Interviewer: The target is a DUF600 domain-containing protein from Capnocytophaga canimorsus: MNTIEKHLTELCKKAIGEVSSEYWENISINITAIRKFVEVKAFYEEKGNFISFGSDVAFEALKLREEMYKLSPEKGAWFSAFLTIESNGQFHTHFEYDEKPKFDIEPSKEKYIDDLKTFPREEHLIPQWLKDIINS

The starting minibinder has 81 residues: GKPEFNFADLSEDEALEKVVKGLSEEEREEFAEQMKEQLSEEEQKDIIRRLIDQFSDEEDSKILQKFLKLYFPNATYIGIQ

This is the structural model for those sequences.
């Protein structure tokens, strides 16, 4: 390793340290990101209850995104990450490259243009929603 | 007295960032409270979107993060990374 694994581990360890409960069953971290704007929403499950918390992992997420881009630049950078951490220490990840990120505060067209210039991808891998934003 | 903010004058204001940066921490809390009292949810999101677009450096990002935390306490943002 594995630079990706290192940054992912650092992100997950920081999130675990932010949870005040000692008896959480899983932690979910949902990230939407472009180069100049990141939203992080996190919650944990305990006895069937879902408790939101403020997770301060946005810088770690941007670093992870940058490092993942370096490994596979033809795909560009992912727009969303869905991380789940189980109480046994296992974690699961999904990085979404194609679906439009669901930002609560929608970034401007200029931020999407800047992101694609910074993290270009092969033309056939540019999703239609992104083409539509850029040309609007 | 508390400052009184007129959000109608801010609708086209390119200096929105400058207004917020010129406020003390206490005044930013009052700004956020008055936004919630005076504006629809959609209007509030428009102002927040404009703040995100106007803030450009690392010090601005810290101010923006604190302001957004008042609005979305269970979410964390970076606006200029």
């Amino acid at each position: 390793m594995n630079t990706i694994e290192k940054h992912l581990t650092e992100l997950c360890k920081k999130a675990i340290g932010e949870v005040s409960s000692e008896y959480w069953e899983n932690i979910s971290i949902n990230i939407t990101a472009i180069r100049k704007f990141v939203e992080v929403k996190a919650f944990y499950e305990e006895k069937g209850n879902f408790i939101s918390f403020g997770s301060d992992v946005a810088f770690e997420a941007l670093k992870l995104r940058e490092e993942m881009y370096k490994l596979s630049p033809e795909k560009g950078a992912w727009f969303s990450a869905f991380l789940t951490i189980e109480s046994n220490g296992q974690f699961h990840t999904h990085f979404e490259y194609d679906e439009k990120p669901k930002f609560d505060i929608e970034p401007s067209k200029e931020k999407y243009i800047d992101d694609l210039k910074t993290f270009p991808r092969e033309e056939h891998l540019i999703p239609q929603w992104l083409k539509d934003i850029i040309n609007s | 007295g508390k400052p009184e903010f007129n959000f109608a004058d801010l609708s086209e204001d390119e200096a929105l960032e400058k207004v917020v940066k010129g406020l003390s921490e206490e005044e930013r809390e009052e700004f956020a409270e008055q936004m919630k009292e005076q504006l629809s949810e959609e209007e509030q999101k428009d102002i927040i979107r404009r703040l995100i677009d106007q803030f450009s450096d690392e010090e601005d990002s810290k101010i923006l993060q604190k302001f957004l935390k008042l609005y979305f306490p269970n979410a964390t943002y970076i606006g200029i990374q």

Where do they meet?

Designer: Binder residues 76 to 80 pair backbones with target Lys36, Val38 and Val40, extending a sheet. The binder's fourth helix lies against target Phe37 and the loop around Ile105. These structures and binding effects, however plausible, are computed rather than measured.

Interviewer: Could Lys45Arg + Ile48Leu + Ala75Thr + Ile78Val cost the binder some grip?

Designer: Lys45 grazes target Asp104 and Ile105, Ile48 contacts Ile105, and Ala75 skims Val40 and Lys41. Ile78 pairs with target Val38 and touches Ala58, Phe59 and Leu62. The predicted grip tightens, making this the reference, the best design so far, on which swaps build. Arg45 hydrogen-bonds to target Asp104's backbone, Thr75 meets Glu39 and Lys41, Leu48 keeps Ile105, and Val78 keeps Val38 and Ala58. The added contacts may help, but no swap is isolated.

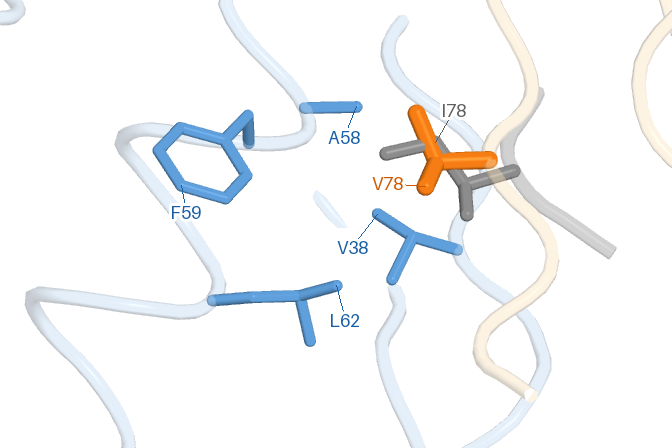
Ile78Val near target Val38, Ala58, Phe59 and Leu62, with the old side chain gray, the new orange and target residues blue. Here and below, any dashes link polar atoms that lie close in one sampled model; only those that persist from model to model count as bonds in the text.

Interviewer: What happens with Arg49Ile + Tyr77Phe?

Designer: Arg49 brushes target Ile105 and Glu106, while Tyr77 rests on Phe37, Glu39 and Ile105. Predicted binding weakens, so the reference stays. No reliable pose emerges to show whether losing the charge or the hydroxyl matters.

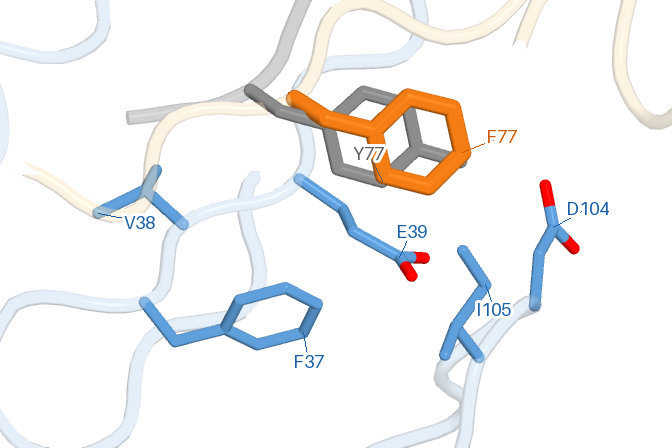
Tyr77Phe near target Phe37, Glu39 and Ile105.

Interviewer: Does Arg45Lys + Thr76Val damage the interface?

Designer: Arg45 bonds to target Asp104's backbone, and Thr76 to those of Val40 and Ser55. Binding is predicted to hold, and the reference stands. Those bonds go, as does Val78's pairing, but Val76 contacts target Ser55 and Asp56, and Tyr77 bonds to Glu39. Gains may offset losses.

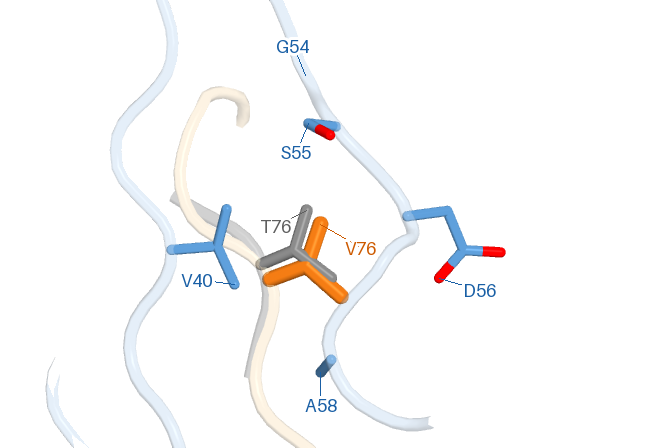
Thr76Val near target Val40, Ser55 and Asp56.

Interviewer: Does Ile80Val make a better or a worse binder?

Designer: Ile80 only grazes target Arg35 and Lys36. The prediction is comparable, so the swap is left out. Val80 settles against target Lys36, and the missing carbon apparently contributes little.

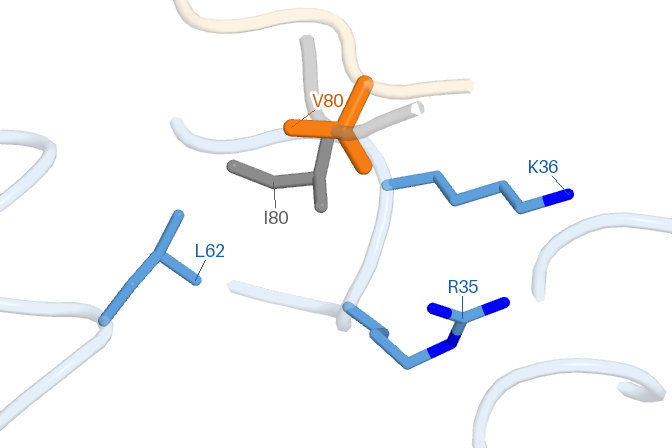
Ile80Val near target Arg35 and Lys36.

Interviewer: Would it bind better or worse after Val78Ala + Ile80Met?

Designer: Val78 pairs with target Val38 and touches Ala58, while Ile80 skims Arg35 and Lys36. Modelled binding is similar, and neither swap stays. Ala78 keeps both contacts and adds target Phe59, while Met80 just brushes Lys36. Backbone pairing may matter more than bulk at 78.

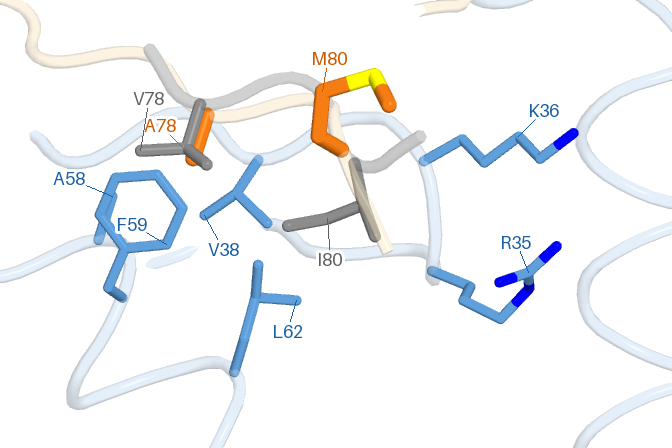
Val78Ala + Ile80Met near target Lys36, Val38, Ala58 and Phe59.

Interviewer: Could Thr75Arg loosen the grip?

Designer: Thr75 lies against target Glu39 and Lys41. The predicted grip stays as before, as does the reference. Arg75 trades target Glu39 for a salt bridge with Asp104, which may barely repay the cost of immobilizing a long side chain.

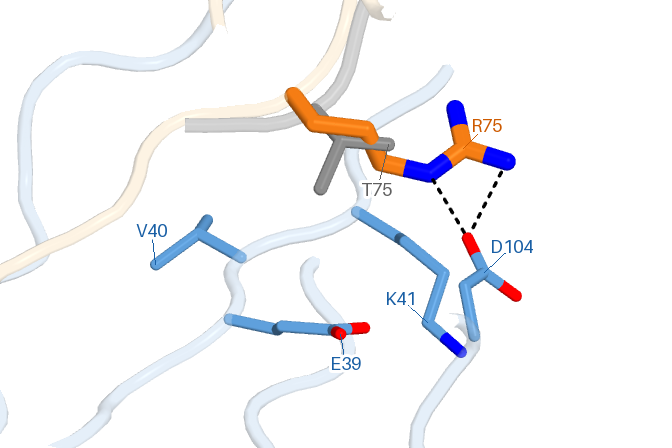
Thr75Arg near target Glu39, Lys41 and Asp104.

Interviewer: What if we go with Arg49Lys + Asp53Gln?

Designer: Arg49 lightly touches target Ile105 and Glu106, and Asp53 hydrogen-bonds to Ser108. Predicted binding gets much weaker, and both are dropped. The pose is too uncertain to interpret, though removing a negative charge near target Lys111 is a possible cause.

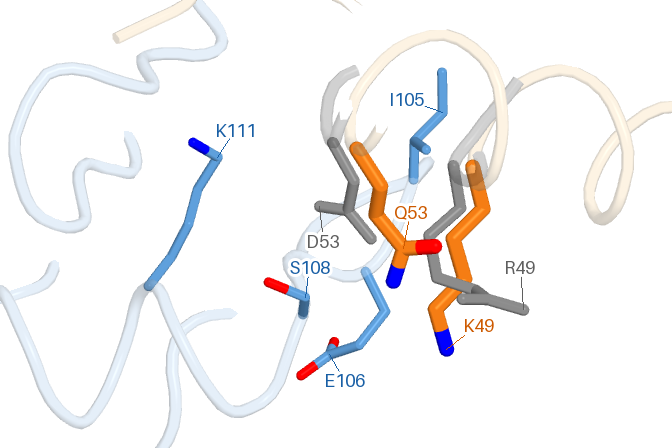
Arg49Lys + Asp53Gln near target Glu106, Ser108 and Lys111.

Interviewer: Does Asp53Leu + Val78Ile harm the interface?

Designer: Asp53 bonds to target Ser108, while Val78 contacts Val38 and Ala58. Binding is expected to suffer badly, so the reference remains. There is no dependable pose. The starting design accommodates Ile78, so suspicion falls on Leu53, which cannot replace aspartate's side-chain bond.

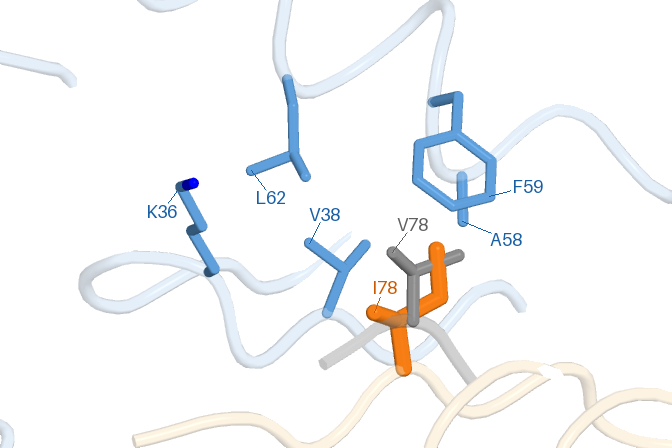
Val78Ile near target Val38, Ala58, Phe59 and Leu62.

Interviewer: Is the binder better or worse with Gly79Gln?

Designer: Gly79, in the pairing strand, hardly touches target Lys36. The prediction is a far better binder, our new reference. Gln79 itself only brushes target Lys36, Phe37 and Lys111, but Asp53 gains a salt bridge to Lys111, Tyr77 a hydrogen bond to Glu39, and Ile80 contact with Phe59. Replacing flexible glycine probably steadies the strand and seats its neighbors.

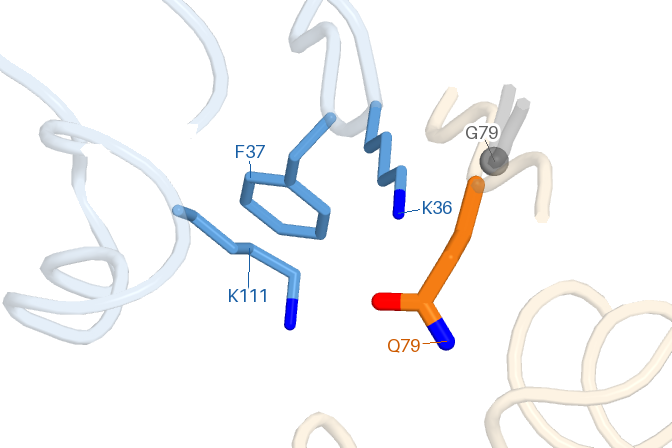
Gly79Gln near target Lys36, Phe37 and Lys111.

Interviewer: Would binding be better or worse after Leu48Ile + Ile52Val + Phe72Ala + Thr75Ile?

Designer: Leu48, Ile52 and Phe72 surround target Ile105, with Ile52 also on Phe37, and Thr75 touches Glu39 and Lys41. Predicted binding is far worse, so all are discarded. Ile48 retains target Ile105, but Ala72 loses contact, Val52 shifts toward Lys111, and Ile75 keeps only Glu39. Arg45's and Tyr77's hydrogen bonds and Asp53's salt bridge disappear. Thinning the hydrophobic cover on target Ile105 is a plausible cause.

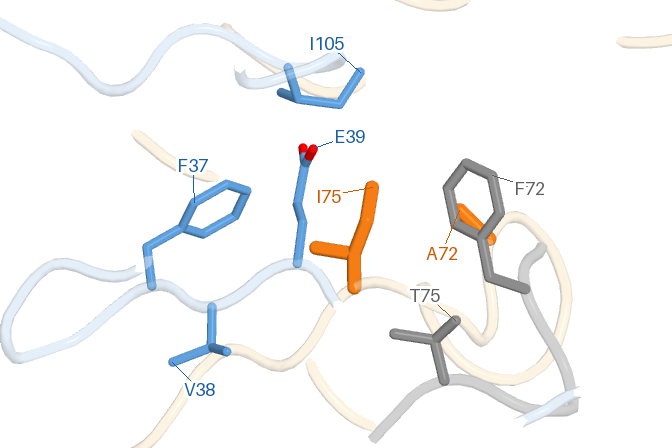
Phe72Ala and Thr75Ile near target Phe37, Glu39 and Ile105, with the old binder laid onto the new pose.

Interviewer: Could Tyr77Arg cost some grip?

Designer: Tyr77 spans target Phe37, Glu39 and Ile105, hydrogen-bonding to Glu39. The predicted grip loosens sharply, so tyrosine stays. No credible pose results. Arginine could pair with glutamate, but probably cannot replace a ring against two hydrophobic side chains.

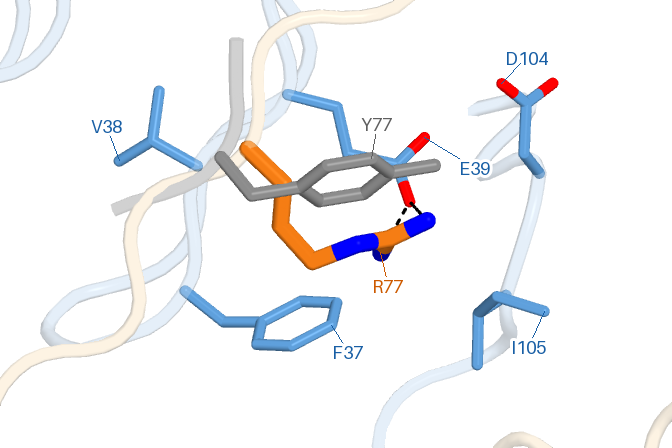
Tyr77Arg near target Phe37, Glu39 and Ile105.

Interviewer: What happens with Val19Leu + Arg45Lys + Tyr77Phe + Ile80Val?

Designer: Val19 has no lasting target contact. Arg45 bonds to target Asp104, Tyr77 covers Phe37, Glu39 and Ile105, and Ile80 contacts Lys36 and Phe59. Predicted binding is roughly unchanged, and the reference stands. Leu19 stays away, Lys45 loses the bond, and Val80 loses target Phe59, while Thr75 bonds to Asp104. Phe77 keeps the packing without the hydrogen bond, suggesting the ring matters most. That implicates Arg49Ile in round two, though the background differs.

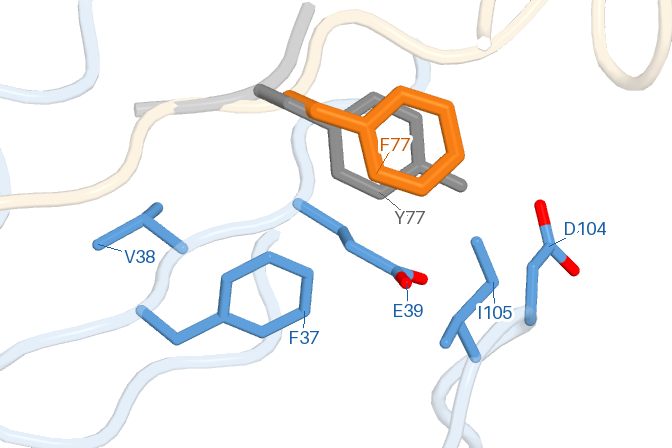
Tyr77Phe near target Phe37, Glu39, Asp104 and Ile105.

Interviewer: Does Thr76Val + Ile80Val damage the interface?

Designer: Thr76 bonds to the backbones of target Val40 and Ser55, while Ile80 pairs with Lys36 and touches Phe59. Binding is predicted to benefit, and this becomes the reference. Val76 still pairs with target Val40 and now nestles against Gly54 and Ser55. Val80 keeps its contacts, though Arg45's bond goes. Valine's preference for strands may help, but both swaps appeared in neutral rounds earlier, so context seems to matter.

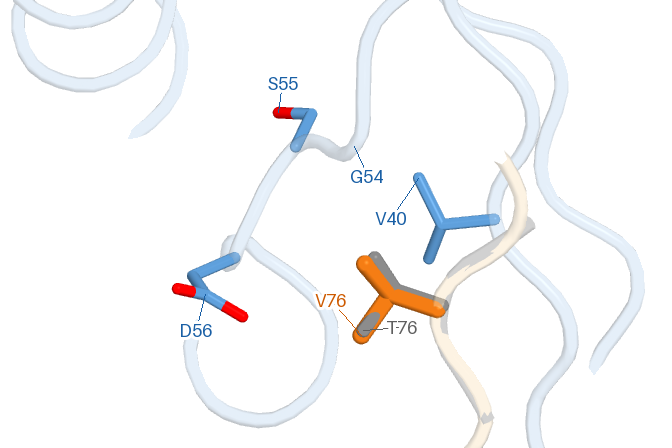
Thr76Val near target Val40, Gly54 and Ser55.

Interviewer: Does Leu48Tyr + Gln81Asp make a better or a worse binder?

Designer: Leu48 sits on target Ile105, and Gln81 skims Arg35 and Lys36. The modelled binder is much worse, and neither swap is kept. Asp81 forms a salt bridge with target Lys36, but Tyr48 scarcely reaches Ile105, Tyr77 loses its bond to Glu39, and packing thins at Val78 and Val80. Tyrosine may fit poorly where leucine sat.

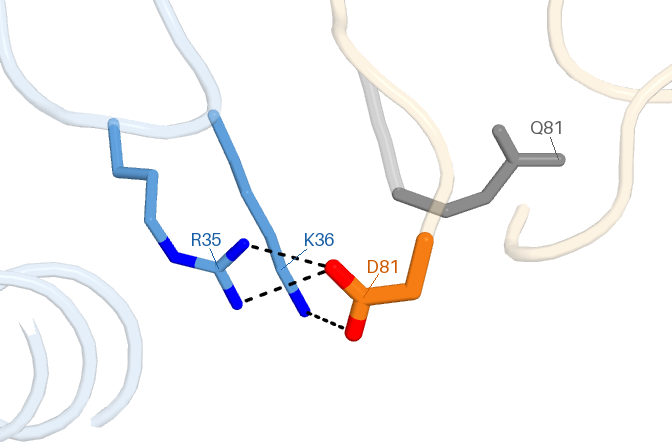
Gln81Asp near target Arg35 and Lys36.

Interviewer: Would it bind better or worse after Val80Tyr + Gln81Glu?

Designer: Val80 pairs with target Lys36 and touches Phe59, while Gln81 grazes Arg35 and Lys36. The prediction is far worse, so the reference holds. Tyr80 reaches target Phe59 and Leu62 but abandons the backbone pairing, and Glu81 remains peripheral. Tyr77 loses target Ile105 and its Glu39 bond. The bulky ring may pull the strand out of place.

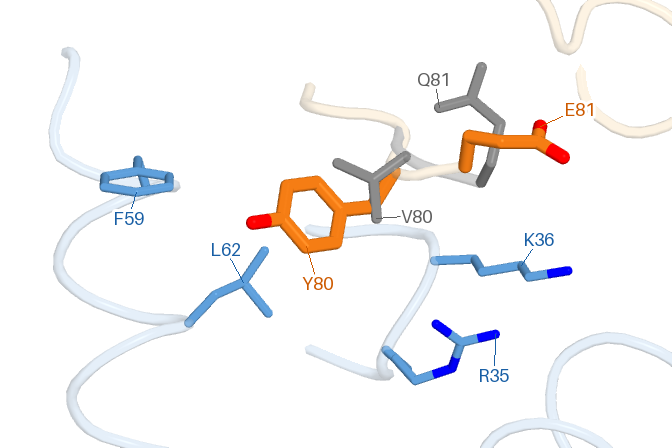
Val80Tyr + Gln81Glu near target Arg35, Lys36, Phe59 and Leu62.

Interviewer: Could Asn74Asp + Gln81Met weaken the grip?

Designer: Asn74 rests on target Ser52, and Gln81 brushes Arg35 and Lys36. The predicted grip loosens, and both are set aside. Asp74 keeps target Ser52, Met81 makes no stable contact, and Val80 loses Phe59. Arg45's bond returns, as in the previous two rounds, so it evidently cannot rescue a design. These small shifts leave the decline unexplained.

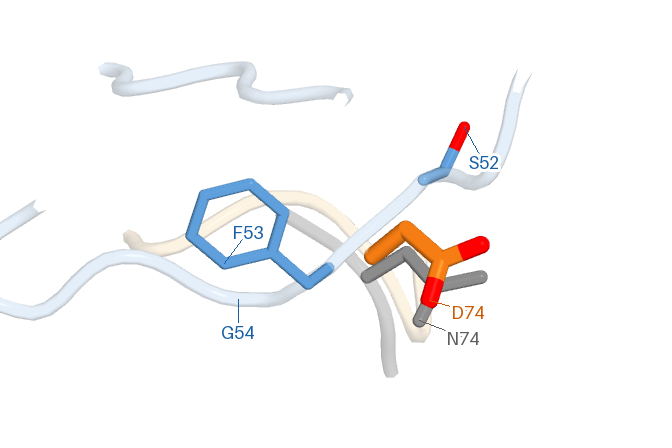
Asn74Asp near target Ser52, Phe53 and Gly54.

Interviewer: What happens with Glu4Lys + Ile52Thr?

Designer: Glu4 has no steady target contact, while Ile52 touches target Phe37 and Ile105. Predicted binding improves, giving a new reference. Lys4 stays clear, and Thr52 keeps only target Phe37, but Leu68 now meets Ile105 and Gln79 packs against Phe37. A smaller residue may let its neighbors close in, though the charge reversal could also contribute.

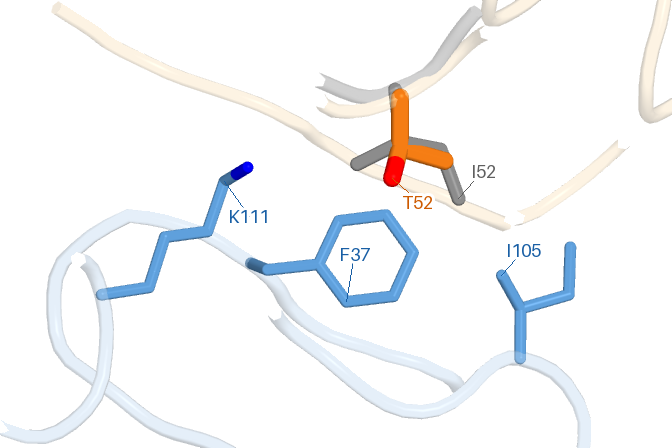
Ile52Thr near target Phe37, Ile105 and Lys111.

Interviewer: Which design is best overall?

Designer: That one, predicted to bind far better than the start, with a confidently modelled interface: GKPKFNFADLSEDEALEKVVKGLSEEEREEFAEQMKEQLSEEEQRDILRRLTDQFSDEEDSKILQKFLKLYFPNTVYVQVQ

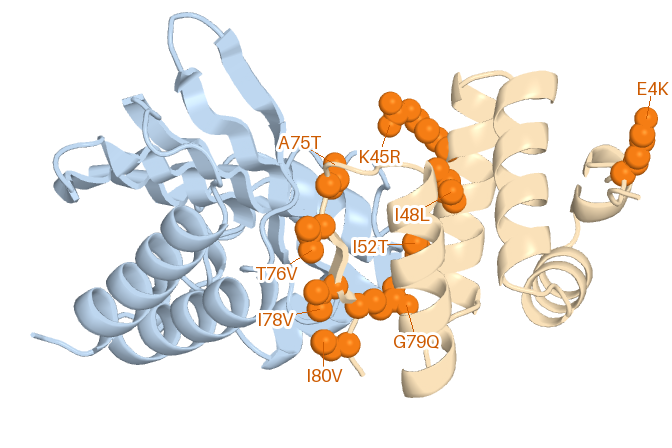
The final complex, with the target pale blue, the binder pale orange and side chains changed from the start as orange spheres.

Interviewer: What does this target want from a binder?

Designer: The predictions favor a strand pairing with target Val40, Val38 and Lys36 through compact residues, here valines, at binder positions 76, 78 and 80. They favor an aromatic ring at 77 and glutamine over glycine at 79. Target Ile105 suits a hydrophobic surround of binder Leu48, Leu68 and Phe72, while Phe37 accepts threonine at 52. Binder Arg49 beside target Glu106 and Asp53 opposite Lys111 seem worth keeping.

Avoid arginine at 77. With less certainty, since these swaps came in groups, avoid tyrosine at 48 or 80, alanine at 72, and replacing Gln81. New salt bridges from positions 75 and 81 come with no predicted gain, so preserve the pairing and packing first.